The starting design was a minibinder of three helices, modelled against TsaE, a bacterial protein involved in making the tRNA modification threonylcarbamoyladenosine.

Target sequence: MTTGALPTVWHVTTHDPDETRALGARLGVLAPASTVVLLRGDLGAGKTVVAQGVGRGLGVAGIVNSPTFVLVNEHLGGRLPLLHADLYRLDRVDEIAELVLDEVAAEGVLLVEWPERSREPIAEDVLEVVITPGAAPEERVLRWEARGAQSQALLAALRDPDGHDDSDGADTRARSD

Starting binder: GPEEVVEMIIDYFRRRGLSEERLERLRRKLLNLVERFRRQGVSDDEIEEAFDEVYRQLERLSR

Here is the predicted structure of the unmutated complex.
């Protein structure tokens, strides 16, 4: 491990849904297999917009919408399978299902909306984002938190994908707050 | 009973290549949930049906 600590928390502000989706797309390009992303926020906060971005970054076929039923929607055709779960309406079947989510996603990327509904930790190595409104109507503040080595490396890469550039050549990356 | 369906779920993931260490950890979680439902007064038939539904959903994935 290098002497520099990997970041565990990152705040970023996006100014419209397209920026939020673009951040999701960068995540989809970067995420390795077995990535688990926990998406938190009130209804309409932008959880599904992030998920749509991730699907685009992975290159999956079809439209990524919140699951309407059951355990998980699976999206194929991209770099890795995308599994998208929504725990908002948890019952006994869903309590069982939440215990297998990490294993279902072992070869792909798992996105979980409403993870706070789960009685058990979904996975030990996770990247969590809490999406809240910003100052303007379409503005969002995304608070990312990484737990575990894989998610910490992923967060570091998401924050600064060219982190070993030797100059202050800042470019089109989203500004961290 | 419910424990039989737990083993069906474990076998599903074994066929998907999960290591025996991960399978044992998953088995423990699922069996703990069975016992928690029993302590809540859920009948074994109802518990088994719920686990069976999850197993059926797993079988439909990646088809």
């Amino acid at each position: 491990m290098t002497t520099g600590a990997l970041p565990t928390v990152w705040h970023v502000t996006t100014h419209d849904p397209d920026e939020t989706r673009a951040l999701g797309a960068r995540l989809g390009v970067l995420a390795p297999a077995s990535t688990v992303v926990l998406l938190r926020g009130d209804l309409g906060a932008g959880k599904t917009v992030v998920a749509q971005g991730v699907g685009r970054g992975l290159g999956v076929a079809g439209i990524v919408n919140s699951p309407t039923f059951v355990l998980v929607n699976e999206h194929l055709g991209g770099r890795l399978p995308l599994l998208h779960a929504d725990l908002y309406r948890l019952d006994r079947v869903d309590e069982i299902a939440e215990l297998v989510l990490d294993e279902v996603a072992a070869e792909g990327v798992l996105l979980v909306e409403w993870p706070e509904r789960s009685r058990e930790p979904i996975a030990e190595d996770v990247l969590e984002v809490v999406i809240t409104p910003g100052a303007a109507p379409e503005e969002r503040v995304l608070r990312w938190e990484a737990r575990g080595a894989q998610s910490q490396a992923l967060l570091a890469a998401l924050r600064d994908p060219d982190g070993h550039d030797d100059s202050d050549g800042a470019d089109t990356r989203a500004r961290s707050d | 009973g419910p424990e039989e369906v737990v083993e069906m779920i474990i076998d599903y993931f074994r066929r998907r290549g999960l290591s025996e260490e991960r399978l044992e950890r998953l088995r423990r979680k699922l069996l703990n949930l069975v016992e928690r439902f029993r302590r809540q007064g859920v009948s074994d038939d109802e518990i088994e049906e719920a686990f069976d539904e999850v197993y059926r959903q797993l079988e439909r994935l990646s088809r």

The binder lay along a helical stretch of the target, against the hydrophobic V93, I96, L99, V100 and V104. Its first helix contributed F13, its second L26, L30, L33 and F37, and its third F51 and V54. Binder R22 and R36 formed salt bridges with target E103 and E95, and binder Q57 hydrogen-bonded to the backbone of target L71. Below, residues numbered up to 63 are the binder's, and all higher numbers are the target's.

Every structure and binding outcome here was computed, not measured. Each mutant was compared with the baseline, the best design up to that point.

The first mutant was F37N/V54L. F37 had rested against target R92, E95 and I96, and V54 against V93 and I96. The pair seemed to diminish predicted affinity, and the starting design stayed. The model could not place the mutant reliably. Losing an aromatic ring or crowding the surface around I96 could each have been responsible.

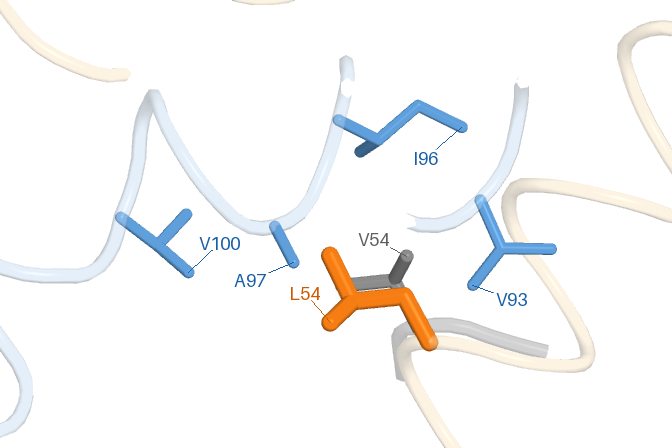
V54L beside target V93, I96, A97 and V100, with the old side chain gray, the new one orange and target residues blue. Dashes in these pictures mark polar contacts in a single prediction; only those that persist from model to model count as bonds in the text.

L58I altered a leucine that only grazed target L71, V100 and V104. The variant was predicted to engage the target about as strongly as the baseline did, and was not kept. Isoleucine still brushed both valines, so one marginal hydrophobic contact had apparently replaced another.

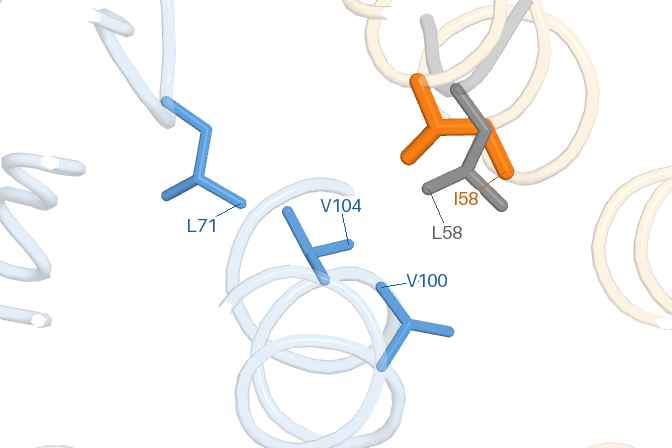
L58I with target L71, V100 and V104.

L26R/Q57H changed the leucine lying on target V100 and the glutamine bonded to the L71 backbone. In the model, this made the binder neither clearly tighter nor looser, so the baseline stood. R26 formed salt bridges with D102 and E103, while H57 merely skimmed V70, L71 and V72. The new charge pairs may have offset the lost packing and hydrogen bond.

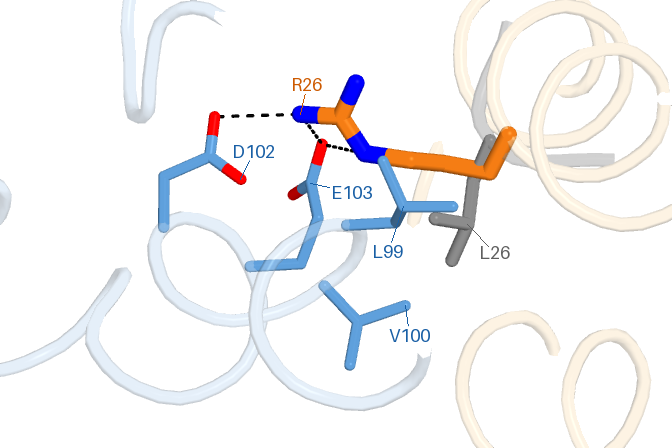
L26R near target L99, V100, D102 and E103.

L18T/S62K involved two loop residues, L18 against target E103 and S62 just within reach of E74. The calculation placed the pair above the baseline, and both mutations were carried forward. T18 hardly met E103, but the backbone of K62 hydrogen-bonded to E74. Neighbouring R63 gained a salt bridge with E74 and a hydrogen bond to the V104 backbone. A better anchored tail was a plausible cause, though neither mutation was tested alone.

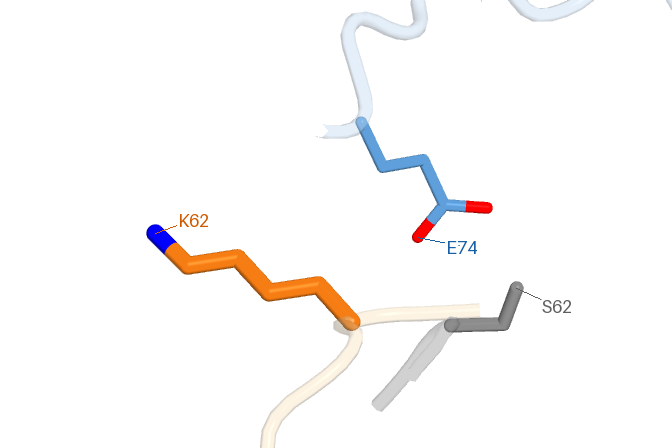
S62K next to target E74.

In F13Y/L61N, the original phenylalanine had covered target V100, E103 and V104, and the leucine had lain against E74 and V104. The predicted interaction suffered badly, and the mutant was dropped. No dependable pose emerged. Both mutations brought polar groups near V104, where burying them without a partner would probably be costly.

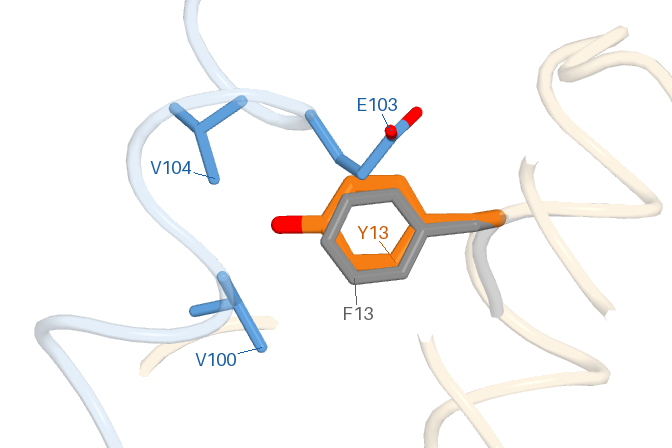
F13Y laid onto the baseline pose, with target V100, E103 and V104.

L58F/R63W enlarged the lightly engaged L58 and replaced the arginine that held target E74 and the V104 backbone. Introducing both gave no real shift in predicted binding, and neither was retained. F58 reached V72, V100, L101 and V104. W63 spread over P81, L83, V104 and E107, with its backbone bonded to E74. The added packing may only have repaid the loss of the arginine's polar contacts.

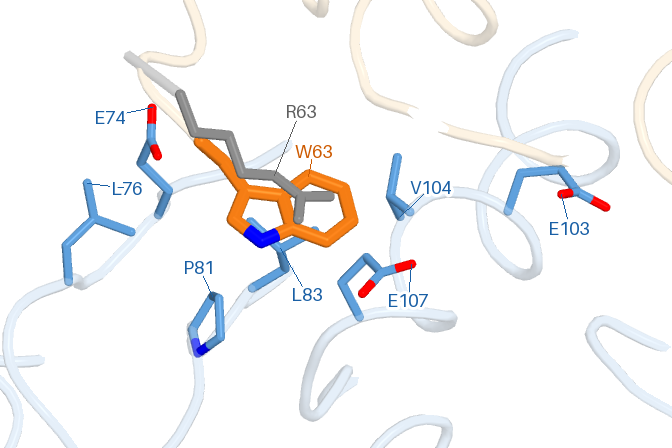
R63W among target E74, P81, L83, V104 and E107.

L26R/R63E again changed the leucine on target V100 and the arginine paired with E74. It appeared to reduce computed affinity and was set aside. R26 bridged to D102 and E103 and bonded to the L99 backbone, but E63 held no lasting contact, and K62 lost its bond to E74. Since L26R had been tolerated in another pairing, suspicion fell on the glutamate, which E74 and E107 would tend to repel.

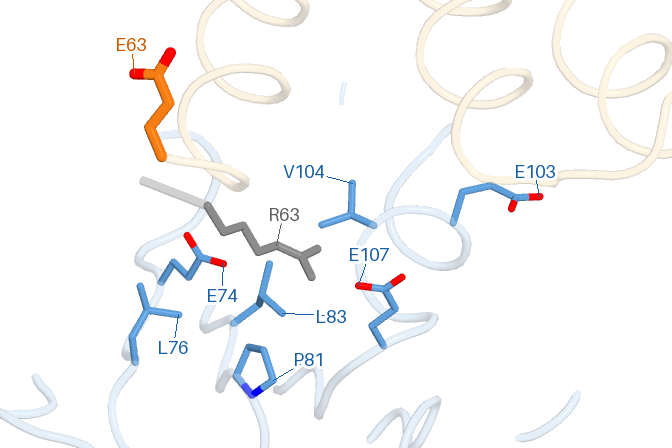
R63E with target E74, V104 and E107 nearby.

F13Y/L33K combined a change over target V100, E103 and V104 with one at the leucine touching E95, I96 and L99. This variant was expected to bind less strongly than the baseline, which remained in place. Its pose was uncertain. A lysine might have suited E95, but it would also have put a charge against I96 and L99, and the tyrosine could have contributed too.

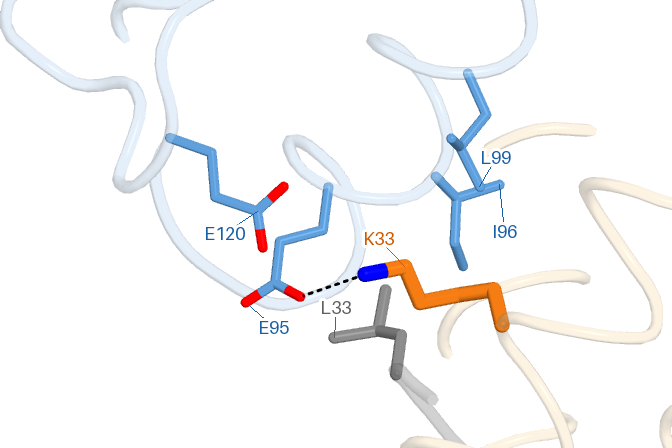
L33K beside target E95, I96 and L99.

R36K/L61E replaced an arginine that paired with target E95 close to the like-charged R119, and the leucine on E74 and V104. The prediction was a much looser binder, and it went no further. There was no trustworthy pose to inspect. Lysine preserved the charge at 36, so the likelier culprit was a carboxylate placed between acidic E74 and hydrophobic V104.

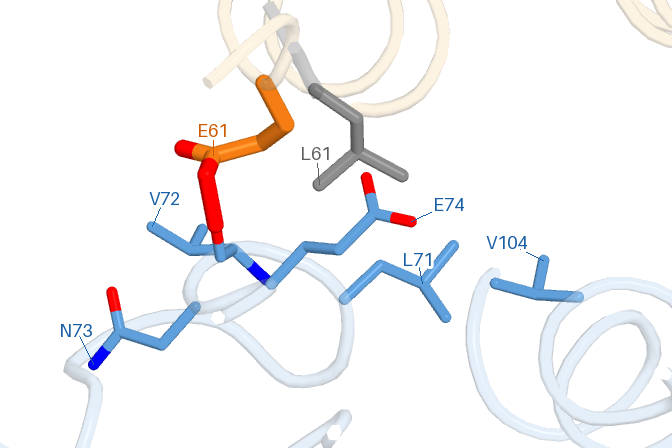
L61E near target V72, E74 and V104.

A50P changed a third-helix alanine that had made only glancing contact with target R92, V93 and I96. The model ranked it above the baseline, and it was adopted. Proline pressed against all three, and K62 picked up L76, although F37 lost I96 and V54 lost A97. The compact ring probably filled a small gap, and proline tends to be tolerated near the start of a helix.

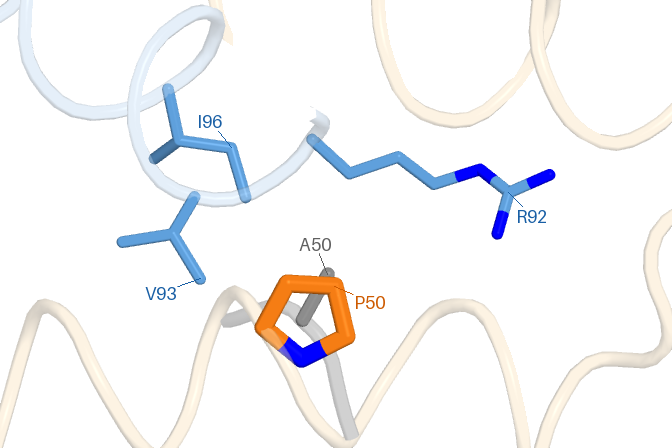
A50P facing target R92, V93 and I96.

Q57V removed the glutamine that lay along target V70 and L71 and bonded to the L71 backbone. The modelled interaction suffered, so glutamine stayed. Valine touched only L71, and R63 lost its bond to the V104 backbone. A short side chain unable to hydrogen-bond seemed a poor match for this loop. Histidine had given up the same bond without a net penalty, but it had come with L26R.

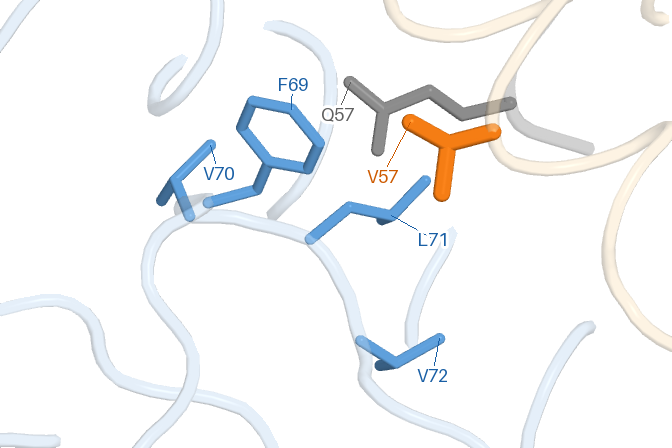
Q57V alongside target F69, V70, L71 and V72.

R36P/V54L altered the salt-bridge partner of target E95 and the valine on V93 and I96. The result was a steep decline in predicted binding, and the pair was discarded. The binder found no convincing placement. Proline would remove the charge pair and probably distort the second helix, though V54L had now appeared in two weaker mutants and could not be cleared.

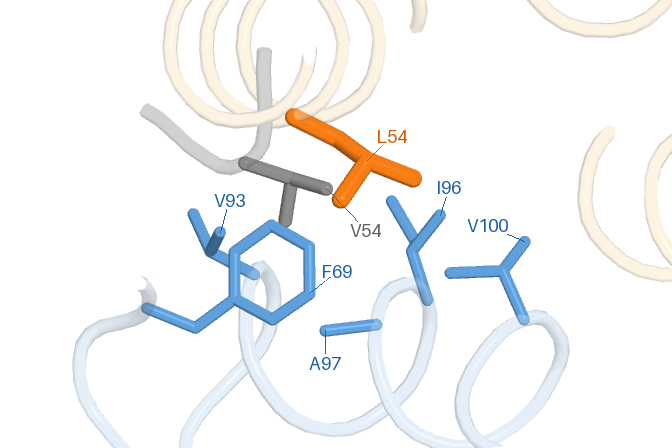
V54L with target V93, I96, A97 and V100.

L30E changed a single leucine in contact with target L99. It seemed to cut predicted affinity sharply and was rejected. The model no longer settled on a pose. A charge in the binder's hydrophobic face would be expensive to bury against L99 and might also have unsettled the helical bundle.

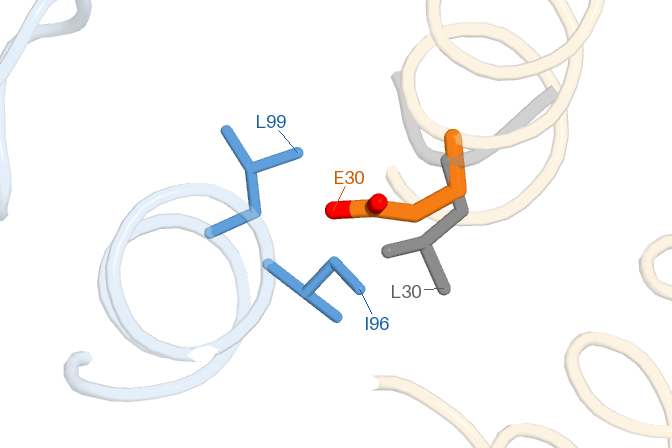
L30E superimposed on the baseline pose, with target I96 and L99.

E53F replaced a glutamate lying against target V93. The variant was computed to engage the target more strongly, and became the baseline. Phenylalanine touched the same valine, so no new partner explained the gain. Presumably an aromatic ring made a better cover for V93 than a charged side chain did.

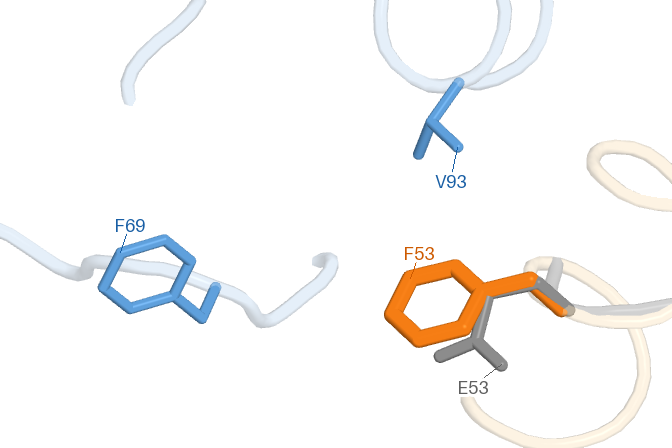
E53F near target F69 and V93.

R63M revisited the terminal arginine, which by then touched target P81 and bonded to the V104 backbone. This likely made the binder tighter, according to the model, and it was kept. M63 settled against P81, L83 and V104 while its backbone bonded to E74. A flexible hydrophobic chain appeared to suit this patch. Tryptophan had reached it too without a net gain, perhaps because of its bulk or the accompanying L58F.

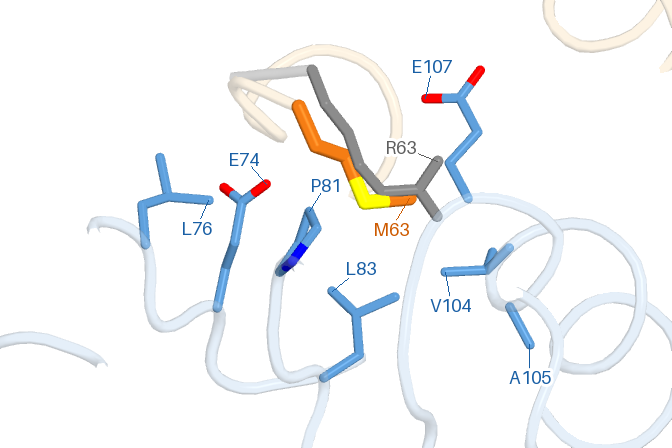
R63M among target E74, P81, L83 and V104.

F13L/R22N shortened the residue covering target V100, E103 and V104, and the one then bridging to D102 and E103. The calculation put it far below the baseline, which was retained. L13 scarcely reached the valines, and N22 offered only a hydrogen bond to E103. Despite a few new contacts elsewhere, R16 lost its salt bridge with E107 and Q57 its bond to L71. Reduced hydrophobic cover and lost charge pairing probably both mattered.

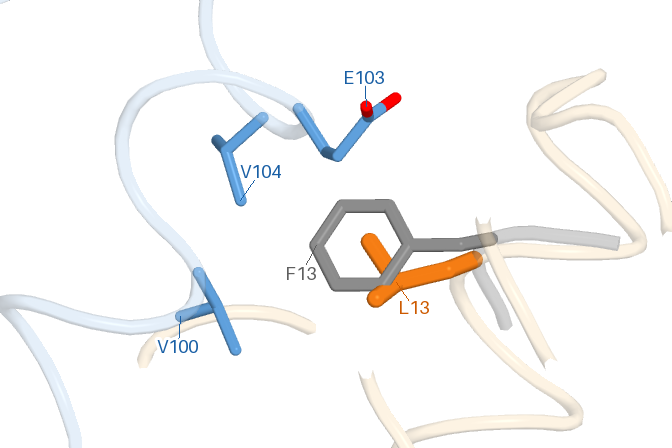
F13L over target V100, E103 and V104.

F37W/V42R changed two residues touching target R92, with F37 also against E95. The predicted interaction benefited, and both were carried forward. W37 hydrogen-bonded to E95 and lay against E95 and I96, whereas R42 made no persistent contact. V54 regained V93 as P50 drew away from R92 and V93. An indole offers both a broad surface and a hydrogen-bond donor, which may explain the gain, but it was never tested without V42R.

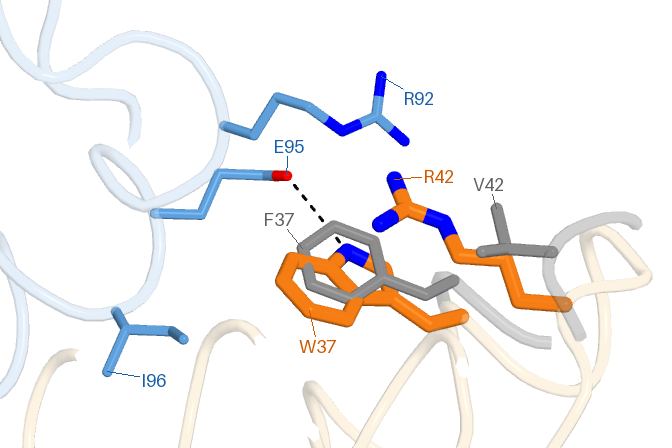
F37W/V42R with target R92, E95 and I96.

P50Y/Q57K replaced the proline on target I96 and the glutamine along V70 and L71. Introducing them brought a large fall in predicted binding, and the baseline held. Y50 lay on R92 and V93 instead of I96, K57 kept only V70, and V54 lost V93. The bulky tyrosine may have displaced the third helix, with the missing L71 bond adding to the cost.

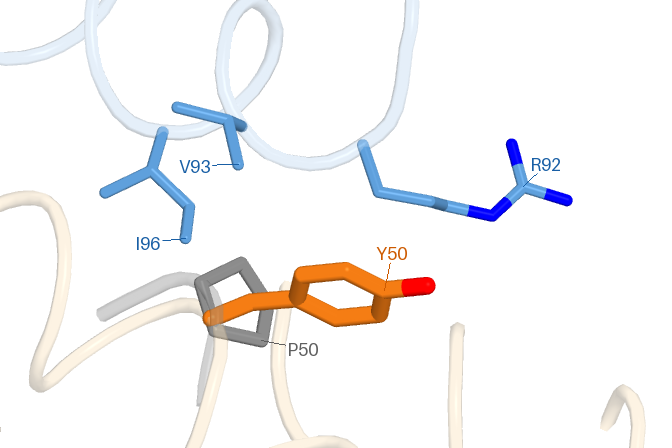
P50Y beside target R92, V93 and I96.

The best design overall therefore carried L18T/F37W/V42R/A50P/E53F/S62K/R63M. It was predicted to bind far better than the starting design, with a confidently modelled interface.

Final binder: GPEEVVEMIIDYFRRRGTSEERLERLRRKLLNLVERWRRQGRSDDEIEEPFDFVYRQLERLKM

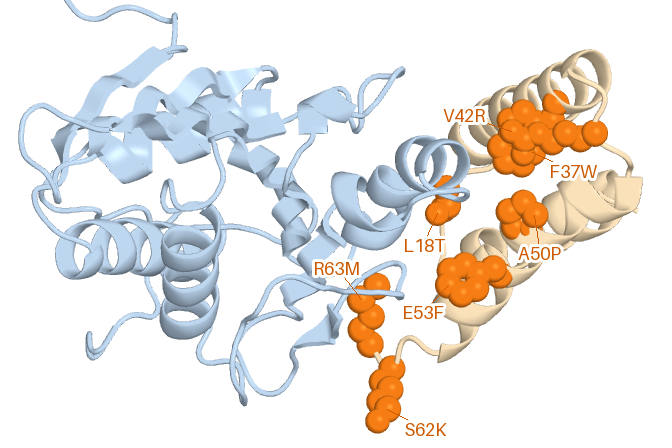
The final complex, with the target pale blue, the binder pale orange and side chains that differ from the start shown as orange spheres.

For this target, the predictions favored a continuous hydrophobic face over V93, I96, L99, V100 and V104, supplied by binder F13, L26, L30, L33, F51 and V54. Single mutations supported a compact proline at 50, an aromatic ring at 53 against V93, and methionine at 63 against P81, L83 and V104. Around that face, the favored design met the target's acidic residues with binder R16 on E107, R22 on D102 and E103, and R36 and W37 on E95. Glutamine at 57 held the L71 backbone, and the tail's own backbone held E74.

The clearest things to avoid, by these predictions, were glutamate at 30 and valine at 57. Paired mutations argued less directly against polar or charged residues at 33 and 61, an acid at 63, proline at 36, larger side chains at 50 and 54, and tyrosine or leucine in place of F13.